# A nanobody against ribosomal protein uL29

The target is uL29, a protein of the large subunit of the bacterial ribosome. The site lies along two helical stretches that mix hydrophobic side chains with charged and polar ones.

Target sequence: MKATELTELSQEELAQKLEDLRQELFNLKFQHSTGQLENPMRVKQTKKDIARVLTFINQRQAQAL

Starting nanobody (VHH) sequence: QVQLQESGGGLVQPGGSLRLSCAASGFIFSDALMSWVRQAPGEGREWVSGIDIAFDVPDYADSVKGRFTIARDNVKNTLYLLMDSLKSDDTAVYYCAKLTIYLVGGRARATRSWGQGTQVTVSS

Backbone model:
Amino acid sequence: MKATELTELSQEELAQKLEDLRQELFNLKFQHSTGQLENPMRVKQTKKDIARVLTFINQRQAQAL
Amino acid sequence: QVQLQESGGGLVQPGGSLRLSCAASGFIFSDALMSWVRQAPGEGREWVSGIDIAFDVPDYADSVKGRFTIARDNVKNTLYLLMDSLKSDDTAVYYCAKLTIYLVGGRARATRSWGQGTQVTVSS
Repeated sequence: MKATELTELSQEELAQKLEDLRQELFNLKFQHSTGQLENPMRVKQTKKDIARVLTFINQRQAQAL
Repeated sequence: QVQLQESGGGLVQPGGSLRLSCAASGFIFSDALMSWVRQAPGEGREWVSGIDIAFDVPDYADSVKGRFTIARDNVKNTLYLLMDSLKSDDTAVYYCAKLTIYLVGGRARATRSWGQGTQVTVSS
């Protein structure tokens, strides 16, 4: 996920994106634990995406105050 | 109700270390979105670090990366900020914060709850 994609999102859209990524990571971790995950690097990439989205939410709210 | 209480601040010399604590209650800590934010005198608030506790996904501002570590204890419902190699420009009031995402009429909203802060002063 590119940072430029996040700059266009509203705070509501960022919050929804975070929830979608958290659900995706939950599913990937389940698949990994059951040996069903074809590409384990997806877990690492999804964690990076969560971190970036959360950081963007946090930094934007700090500036707004 | 969300309650956050910071402690562990104080006066330290440059190059020193401190551990901040944030005692949390009124929510499920083990899946919370938590952060540390600081405010230096005469400046706006600056995000320092955050963590998605459920997935153990931390991140840091570039200004503190490699020096600060965010951590937590899900048994004690406590968030930590381990600060090493402190510099004078780390001097600030440090706040613990919780991000809450909820729906209003099917639309996502975000709000942040704050503690009262703990003073960190880095001075010789």

Residues are numbered sequentially along each chain, not by an antibody scheme. All structures and effects on binding described here are computed, not measured.

In the starting model, the binder's CDR2 lies against the target around R22 to K29 and K47 to T55, while CDR3 reaches target E12, A15, I57, N58 and Q61. Each mutant is made from, and compared with, the incumbent, meaning the best design so far.

## The CDR3 and CDR2 surfaces

Does L103F in the binder's CDR3 make the association with the target less stable? No, it is predicted to become more stable. Leucine has no steady partner here, whereas phenylalanine rests against target Q16 and E19, probably because the broad ring reaches their side-chain carbons more easily. Binder R45 also gains contact with target L65. This mutant becomes the incumbent.

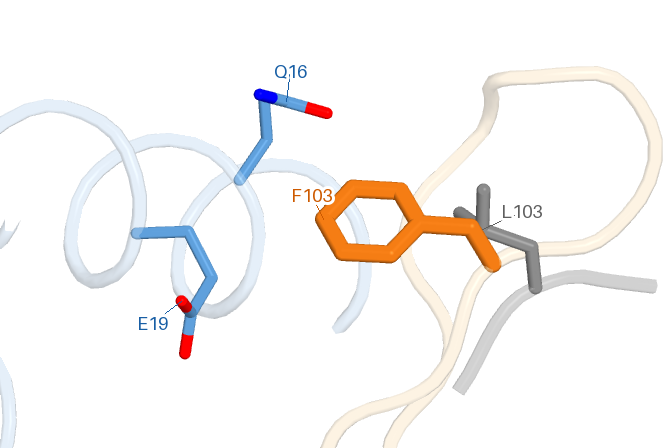
L103F is shown with the old side chain in gray, the new one in orange, and target Q16 and E19 in blue. These views use one predicted model apiece and draw its polar contacts as dashes; the text goes by what most predictions agree on, which may be fewer bonds.

Suppose V57I in CDR2 and T111A in CDR3 are both present. Is this a poorer binder? No, it is predicted to be a better one, and both are carried forward. Isoleucine meets target K47, I50 and A51 just as valine does, while binder position 111 has no steady contact in either form. Binder D52 loses its contact with target I50. A fuller hydrophobic fit at 57 is plausible, but neither substitution is tested alone.

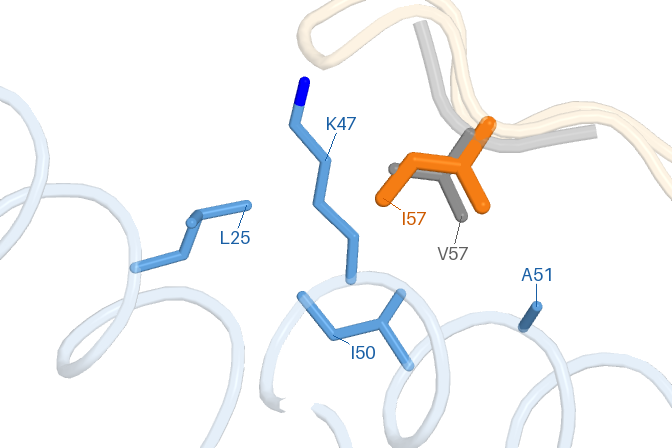
V57I is shown with target L25, K47, I50 and A51.

Is the interaction likely to be reinforced by D59Q in CDR2 together with I101A in CDR3? Yes, reinforcement is predicted, and both join the incumbent. Position 59 trades a hydrogen bond to target T55 for contact with A51 and L54, a nonpolar patch that may suit a neutral side chain better. Position 101 shifts from target A15 to E19, and binder F103 picks up contact with target Q16. This comparison alone cannot divide the credit.

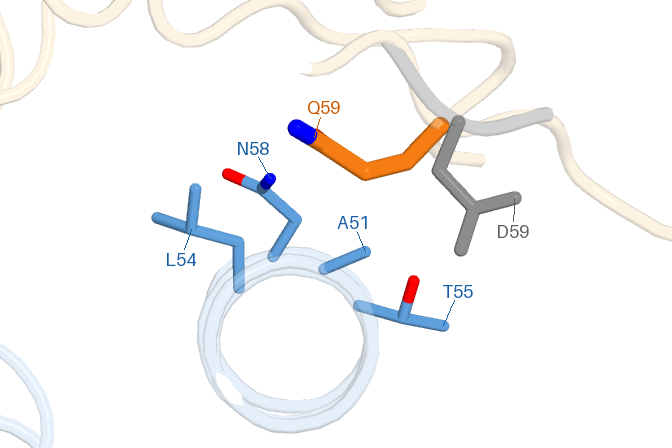
D59Q is shown with target A51, L54, T55 and N58.

Do D52V and Q59V, both in CDR2, tend to improve or spoil binding? They are predicted to spoil it badly, so the incumbent stands. Binder D52 forms a salt bridge with target R22, whereas valine only grazes target I50 and L54. V59 keeps the contacts with target A51 and L54. Binder L33 moves from target L54 to R22, and binder D31 gains a backbone hydrogen bond to that arginine. The lost charge pair is a likely cause, though Q59V may contribute.

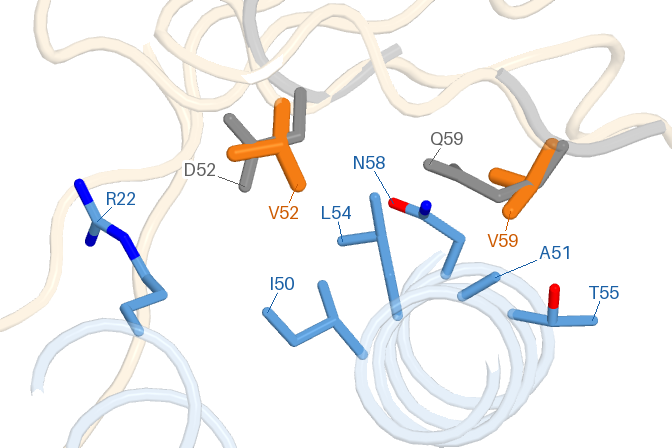
D52V and Q59V are shown with target R22, I50, A51, L54, T55 and N58.

Is Q59K in the binder beneficial, detrimental or neutral? It is predicted to be strongly detrimental and is not kept. Glutamine sits against target A51 and L54, but with lysine the binder cannot be placed reliably, so there are no new contacts to interpret. One possibility is that a charge is costly to bury beside this nonpolar patch.

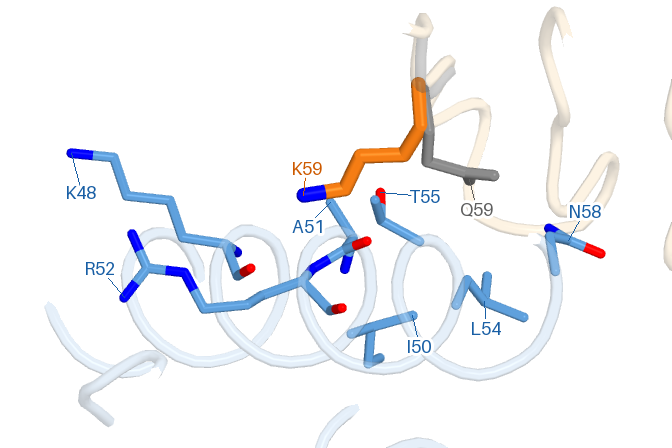
Q59K, laid onto the incumbent's pose, is shown near target K48, A51, R52, L54 and T55.

## Along CDR3

If A108K is the only difference from the incumbent, does binding remain the same? Yes, it is expected to stay about the same, and alanine is retained. Binder A108 touches target A15 and Q16, while lysine finds no lasting partner. Binder F103 loses target Q16, and binder R112 gains a hydrogen bond to the backbone of target N58. The alanine's contacts thus seem either minor or readily offset.

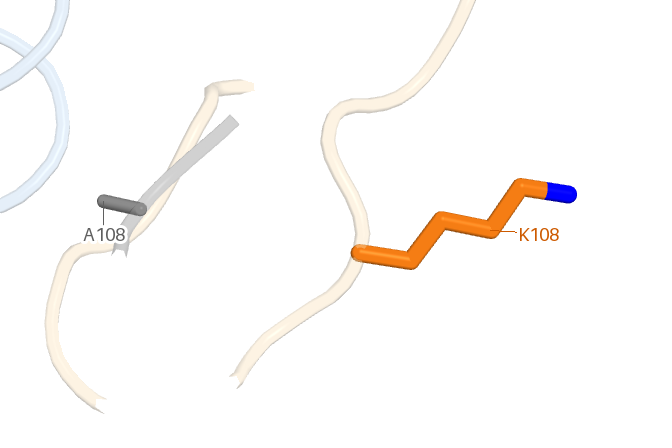
A108K is shown with the old binder laid onto the new pose and no target residue close enough to draw.

Does R112T in the binder make the association less stable? No, the modelled association becomes more stable, and this mutant is the new incumbent. Arginine hydrogen-bonds to target N58 and Q61 and also leans on Q61; threonine keeps only a hydrogen bond to Q61. The contacts alone do not explain the gain. A short, neutral side chain may supply that bond at a lower cost in lost flexibility and hydration.

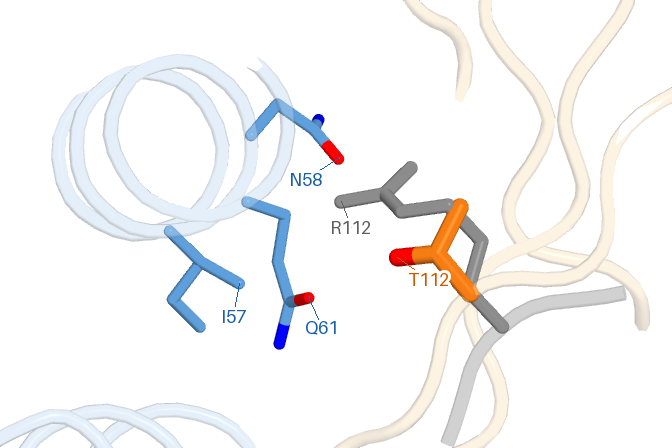
R112T is shown with target I57, N58 and Q61.

## Side chains facing the helices

Suppose Q59F is present in CDR2. Is this a poorer binder? Yes, it is predicted to be poorer, so glutamine stays. The ring keeps contact with target L54 but exchanges A51 for T55, and binder S35 gains a hydrogen bond to target N58. A rigid aromatic group may fit beside target A51 less well than the slender, flexible glutamine.

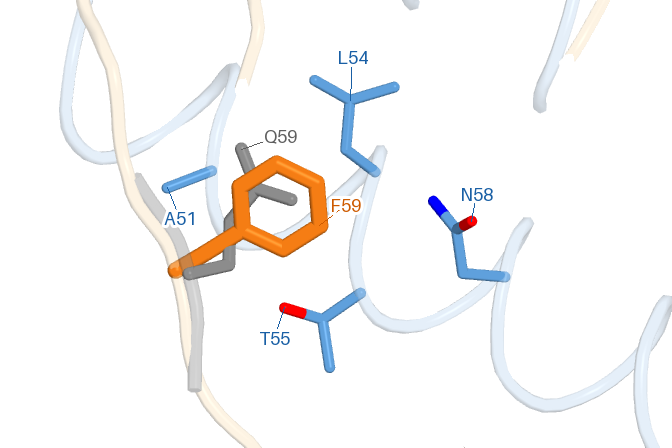
Q59F is shown with target A51, L54, T55 and N58.

Is the interaction likely to be reinforced by F55W in CDR2? No, it is predicted to be undermined, and the incumbent holds. Phenylalanine nestles among target R22, L25, F26 and K29, where hydrophobic side chains and the carbon stems of basic ones can cradle a ring. Tryptophan keeps L25, F26 and K29 but loses R22, suggesting that the larger ring sits differently. A new contact between binder R45 and target A62 apparently does not compensate.

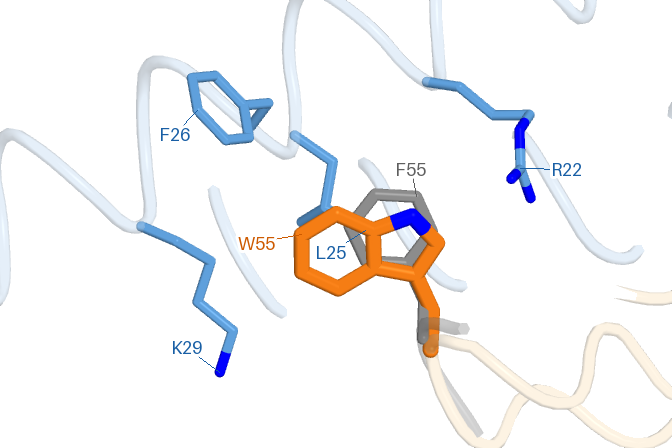
F55W is shown with target R22, L25, F26 and K29.

Does L99P in CDR3 tend to improve or spoil binding? It severely spoils predicted binding and is dropped. Leucine makes a hydrophobic contact with target I57, whereas proline merely brushes target Q61. Binder F55 also loses target F26, binder A108 loses target A15, and binder A110 loses its backbone hydrogen bond to target Q61, although binder Q59 gains a hydrogen bond to target N58. Such scattered changes suggest that proline's constrained backbone disturbs the loop from its base.

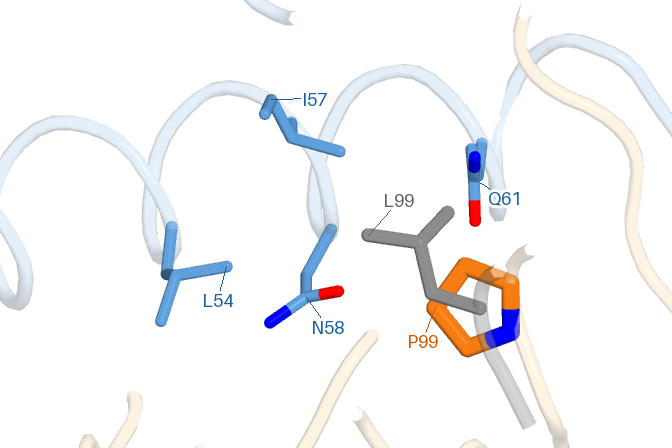
L99P is shown with target L54, I57, N58 and Q61.

## CDR2 and the charged stretch of CDR3

Are the binder substitutions Q59L and R109Y together beneficial, detrimental or neutral? They are computed to be detrimental, and neither is kept. Leucine touches target A51 and L54, as glutamine does. Binder R109 only skims target A15, and tyrosine makes similarly faint contact with target E12 and A15. These small differences do not explain the decline, and neither substitution can be singled out.

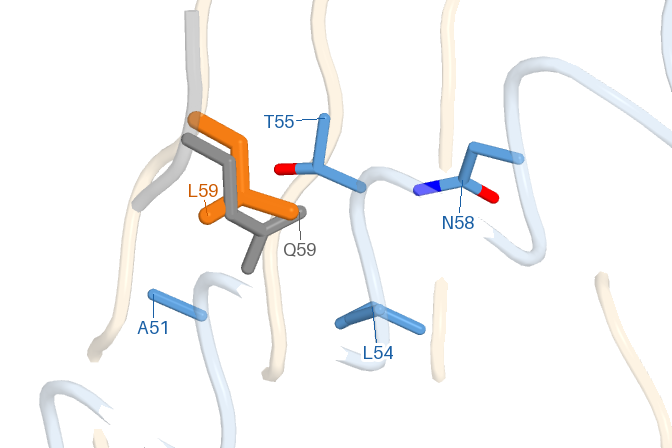
Q59L is shown with target A51, L54, T55 and N58.

If R107K is the only difference from the incumbent, does binding remain the same? Yes, predicted binding is about the same, and arginine stays. Binder R107 forms a salt bridge with target E12, while lysine keeps the positive charge but makes no steady contact. This salt bridge seems to add little, as often happens when water competes for both partners.

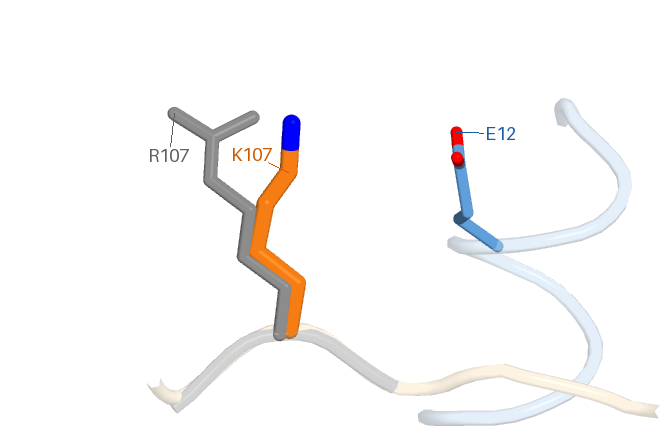
R107K is shown with target E12.

Does F55L in CDR2 make the association less stable? Yes, it is predicted to become far less stable, and the incumbent is unchanged. Phenylalanine spans target R22, L25, F26 and K29, whereas the leucine mutant yields no trustworthy bound arrangement. Since leucine is also hydrophobic, the inference is that the ring's size and flat shape matter here.

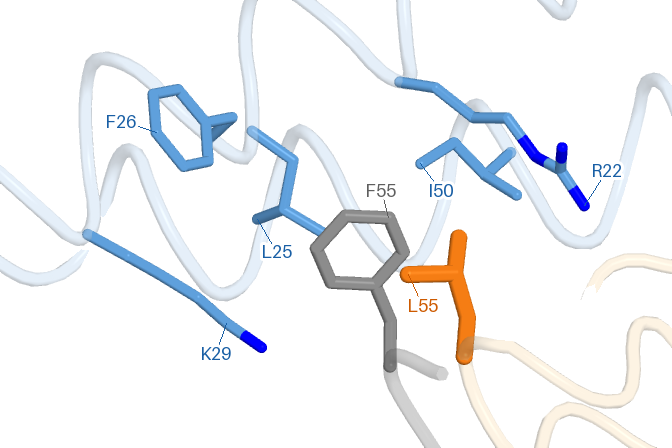
F55L is shown with target R22, L25, F26, K29 and I50.

Suppose Q59W is present in CDR2. Is this a poorer binder? Yes, it is expected to be a much poorer one and is set aside. Glutamine lies against target A51 and L54, but with tryptophan the binder's placement is too uncertain to assign contacts. Taken with Q59F, the result suggests that this spot has little room for a bulky ring.

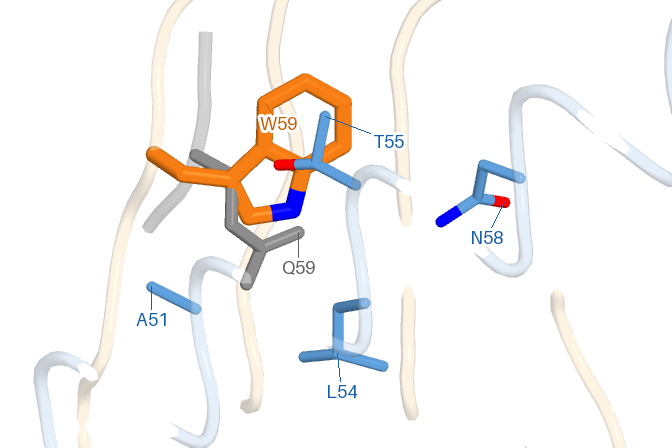
Q59W is shown with target A51, L54, T55 and N58.

## Around target L18 and R22

Is the interaction likely to be reinforced by F55I in CDR2? No, it is predicted to be greatly undermined, so phenylalanine remains. Isoleucine keeps target L25 and reaches I50 but gives up R22, F26 and K29. Binder L33, S35 and D52 gain contacts with target L18, Q61 and L54, respectively, while CDR3 loses links to target E12, A15 and Q61. The binder appears to shift when a compact, branched side chain replaces the ring.

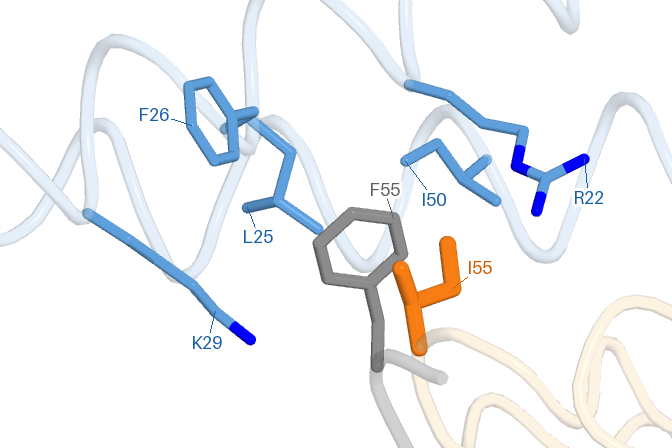
F55I is shown with target R22, L25, F26, K29 and I50.

Does A101I in CDR3 tend to improve or spoil binding? It improves predicted binding, and this mutant becomes the incumbent. Alanine scarcely reaches target E19, whereas isoleucine settles against the nonpolar A15 and L18, a plausible source of the gain. Binder R45 gains target A62, though binder F103 loses target Q16 and binder A110 loses its backbone hydrogen bond to target Q61. Because this restores the starting residue, it suggests that D59Q was the helpful partner in the earlier pairing with I101A.

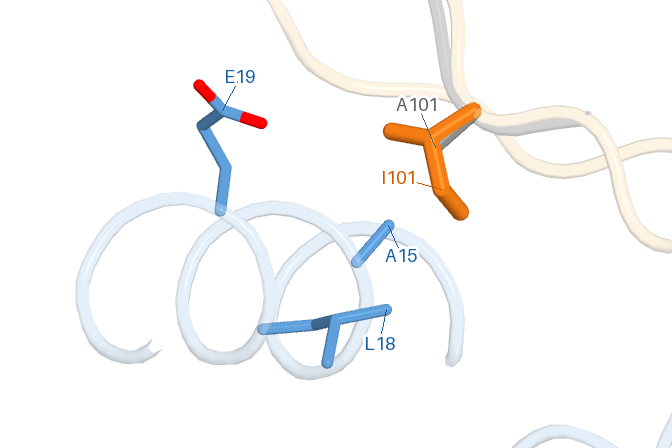
A101I is shown with target A15, L18 and E19.

Are L33D in CDR1 and D52E in CDR2 together beneficial, detrimental or neutral? They are predicted to be highly detrimental, and neither is kept. Before, L33 touches target L54 and D52 forms a salt bridge with target R22; afterward, each new residue does both. However, binder F55 loses target R22 and F26 while gaining K47, binder I57 loses target I50, and binder I101 gains target E19. Crowding acidic groups beside a leucine may cost more than the added salt bridge returns, but the substitutions are not tested separately.

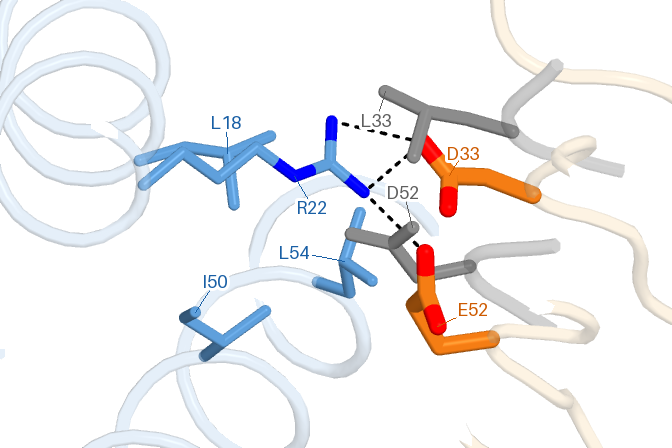
L33D and D52E are shown with target L18, R22, I50 and L54.

## The whole interface

The best design overall is the incumbent produced by A101I. It differs from the start by V57I, D59Q, L103F, T111A and R112T, is predicted to bind far better, and has a confidently modelled interface.

Final sequence: QVQLQESGGGLVQPGGSLRLSCAASGFIFSDALMSWVRQAPGEGREWVSGIDIAFDIPQYADSVKGRFTIARDNVKNTLYLLMDSLKSDDTAVYYCAKLTIYFVGGRARAATSWGQGTQVTVSS

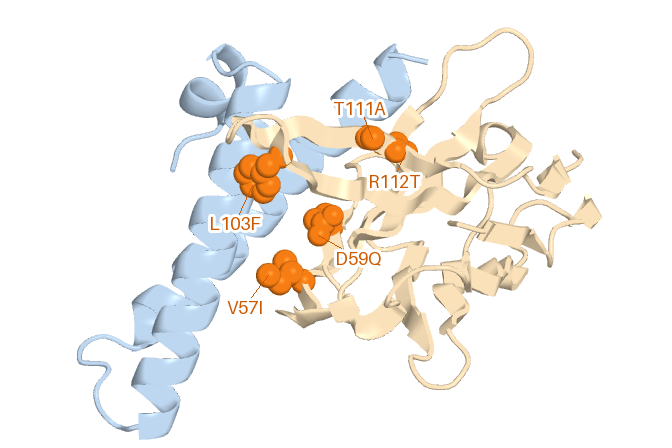
The final complex is shown with the target in pale blue, the binder in pale orange, and side chains that differ from the start as orange spheres.

In the binder's CDR2, the predictions favor phenylalanine at 55 against target R22, L25, F26 and K29, and a neutral, flexible glutamine at 59 beside target A51 and L54. They also favor aspartate at 52, paired with target R22, and isoleucine at 57, although that evidence comes only from paired substitutions.

In CDR3, they favor leucine at 99 against target I57, isoleucine at 101 against target A15 and L18, phenylalanine at 103 over target E19, and threonine at 112 bonded to target Q61. Binder positions 107 and 108 each tolerate lysine. Binder L33 covers target L54, and framework residues R45, W47 and W114, never varied here, extend the interface toward the target's C-terminus.

The predictions argue against leucine, isoleucine or tryptophan at binder position 55, lysine or large aromatic rings at 59, and proline at 99. More tentatively, they argue against removing the acid at 52 or crowding acids at 33 and 52. This target appears to reward side chains that fit its helical surface more than it rewards extra bulk or charge.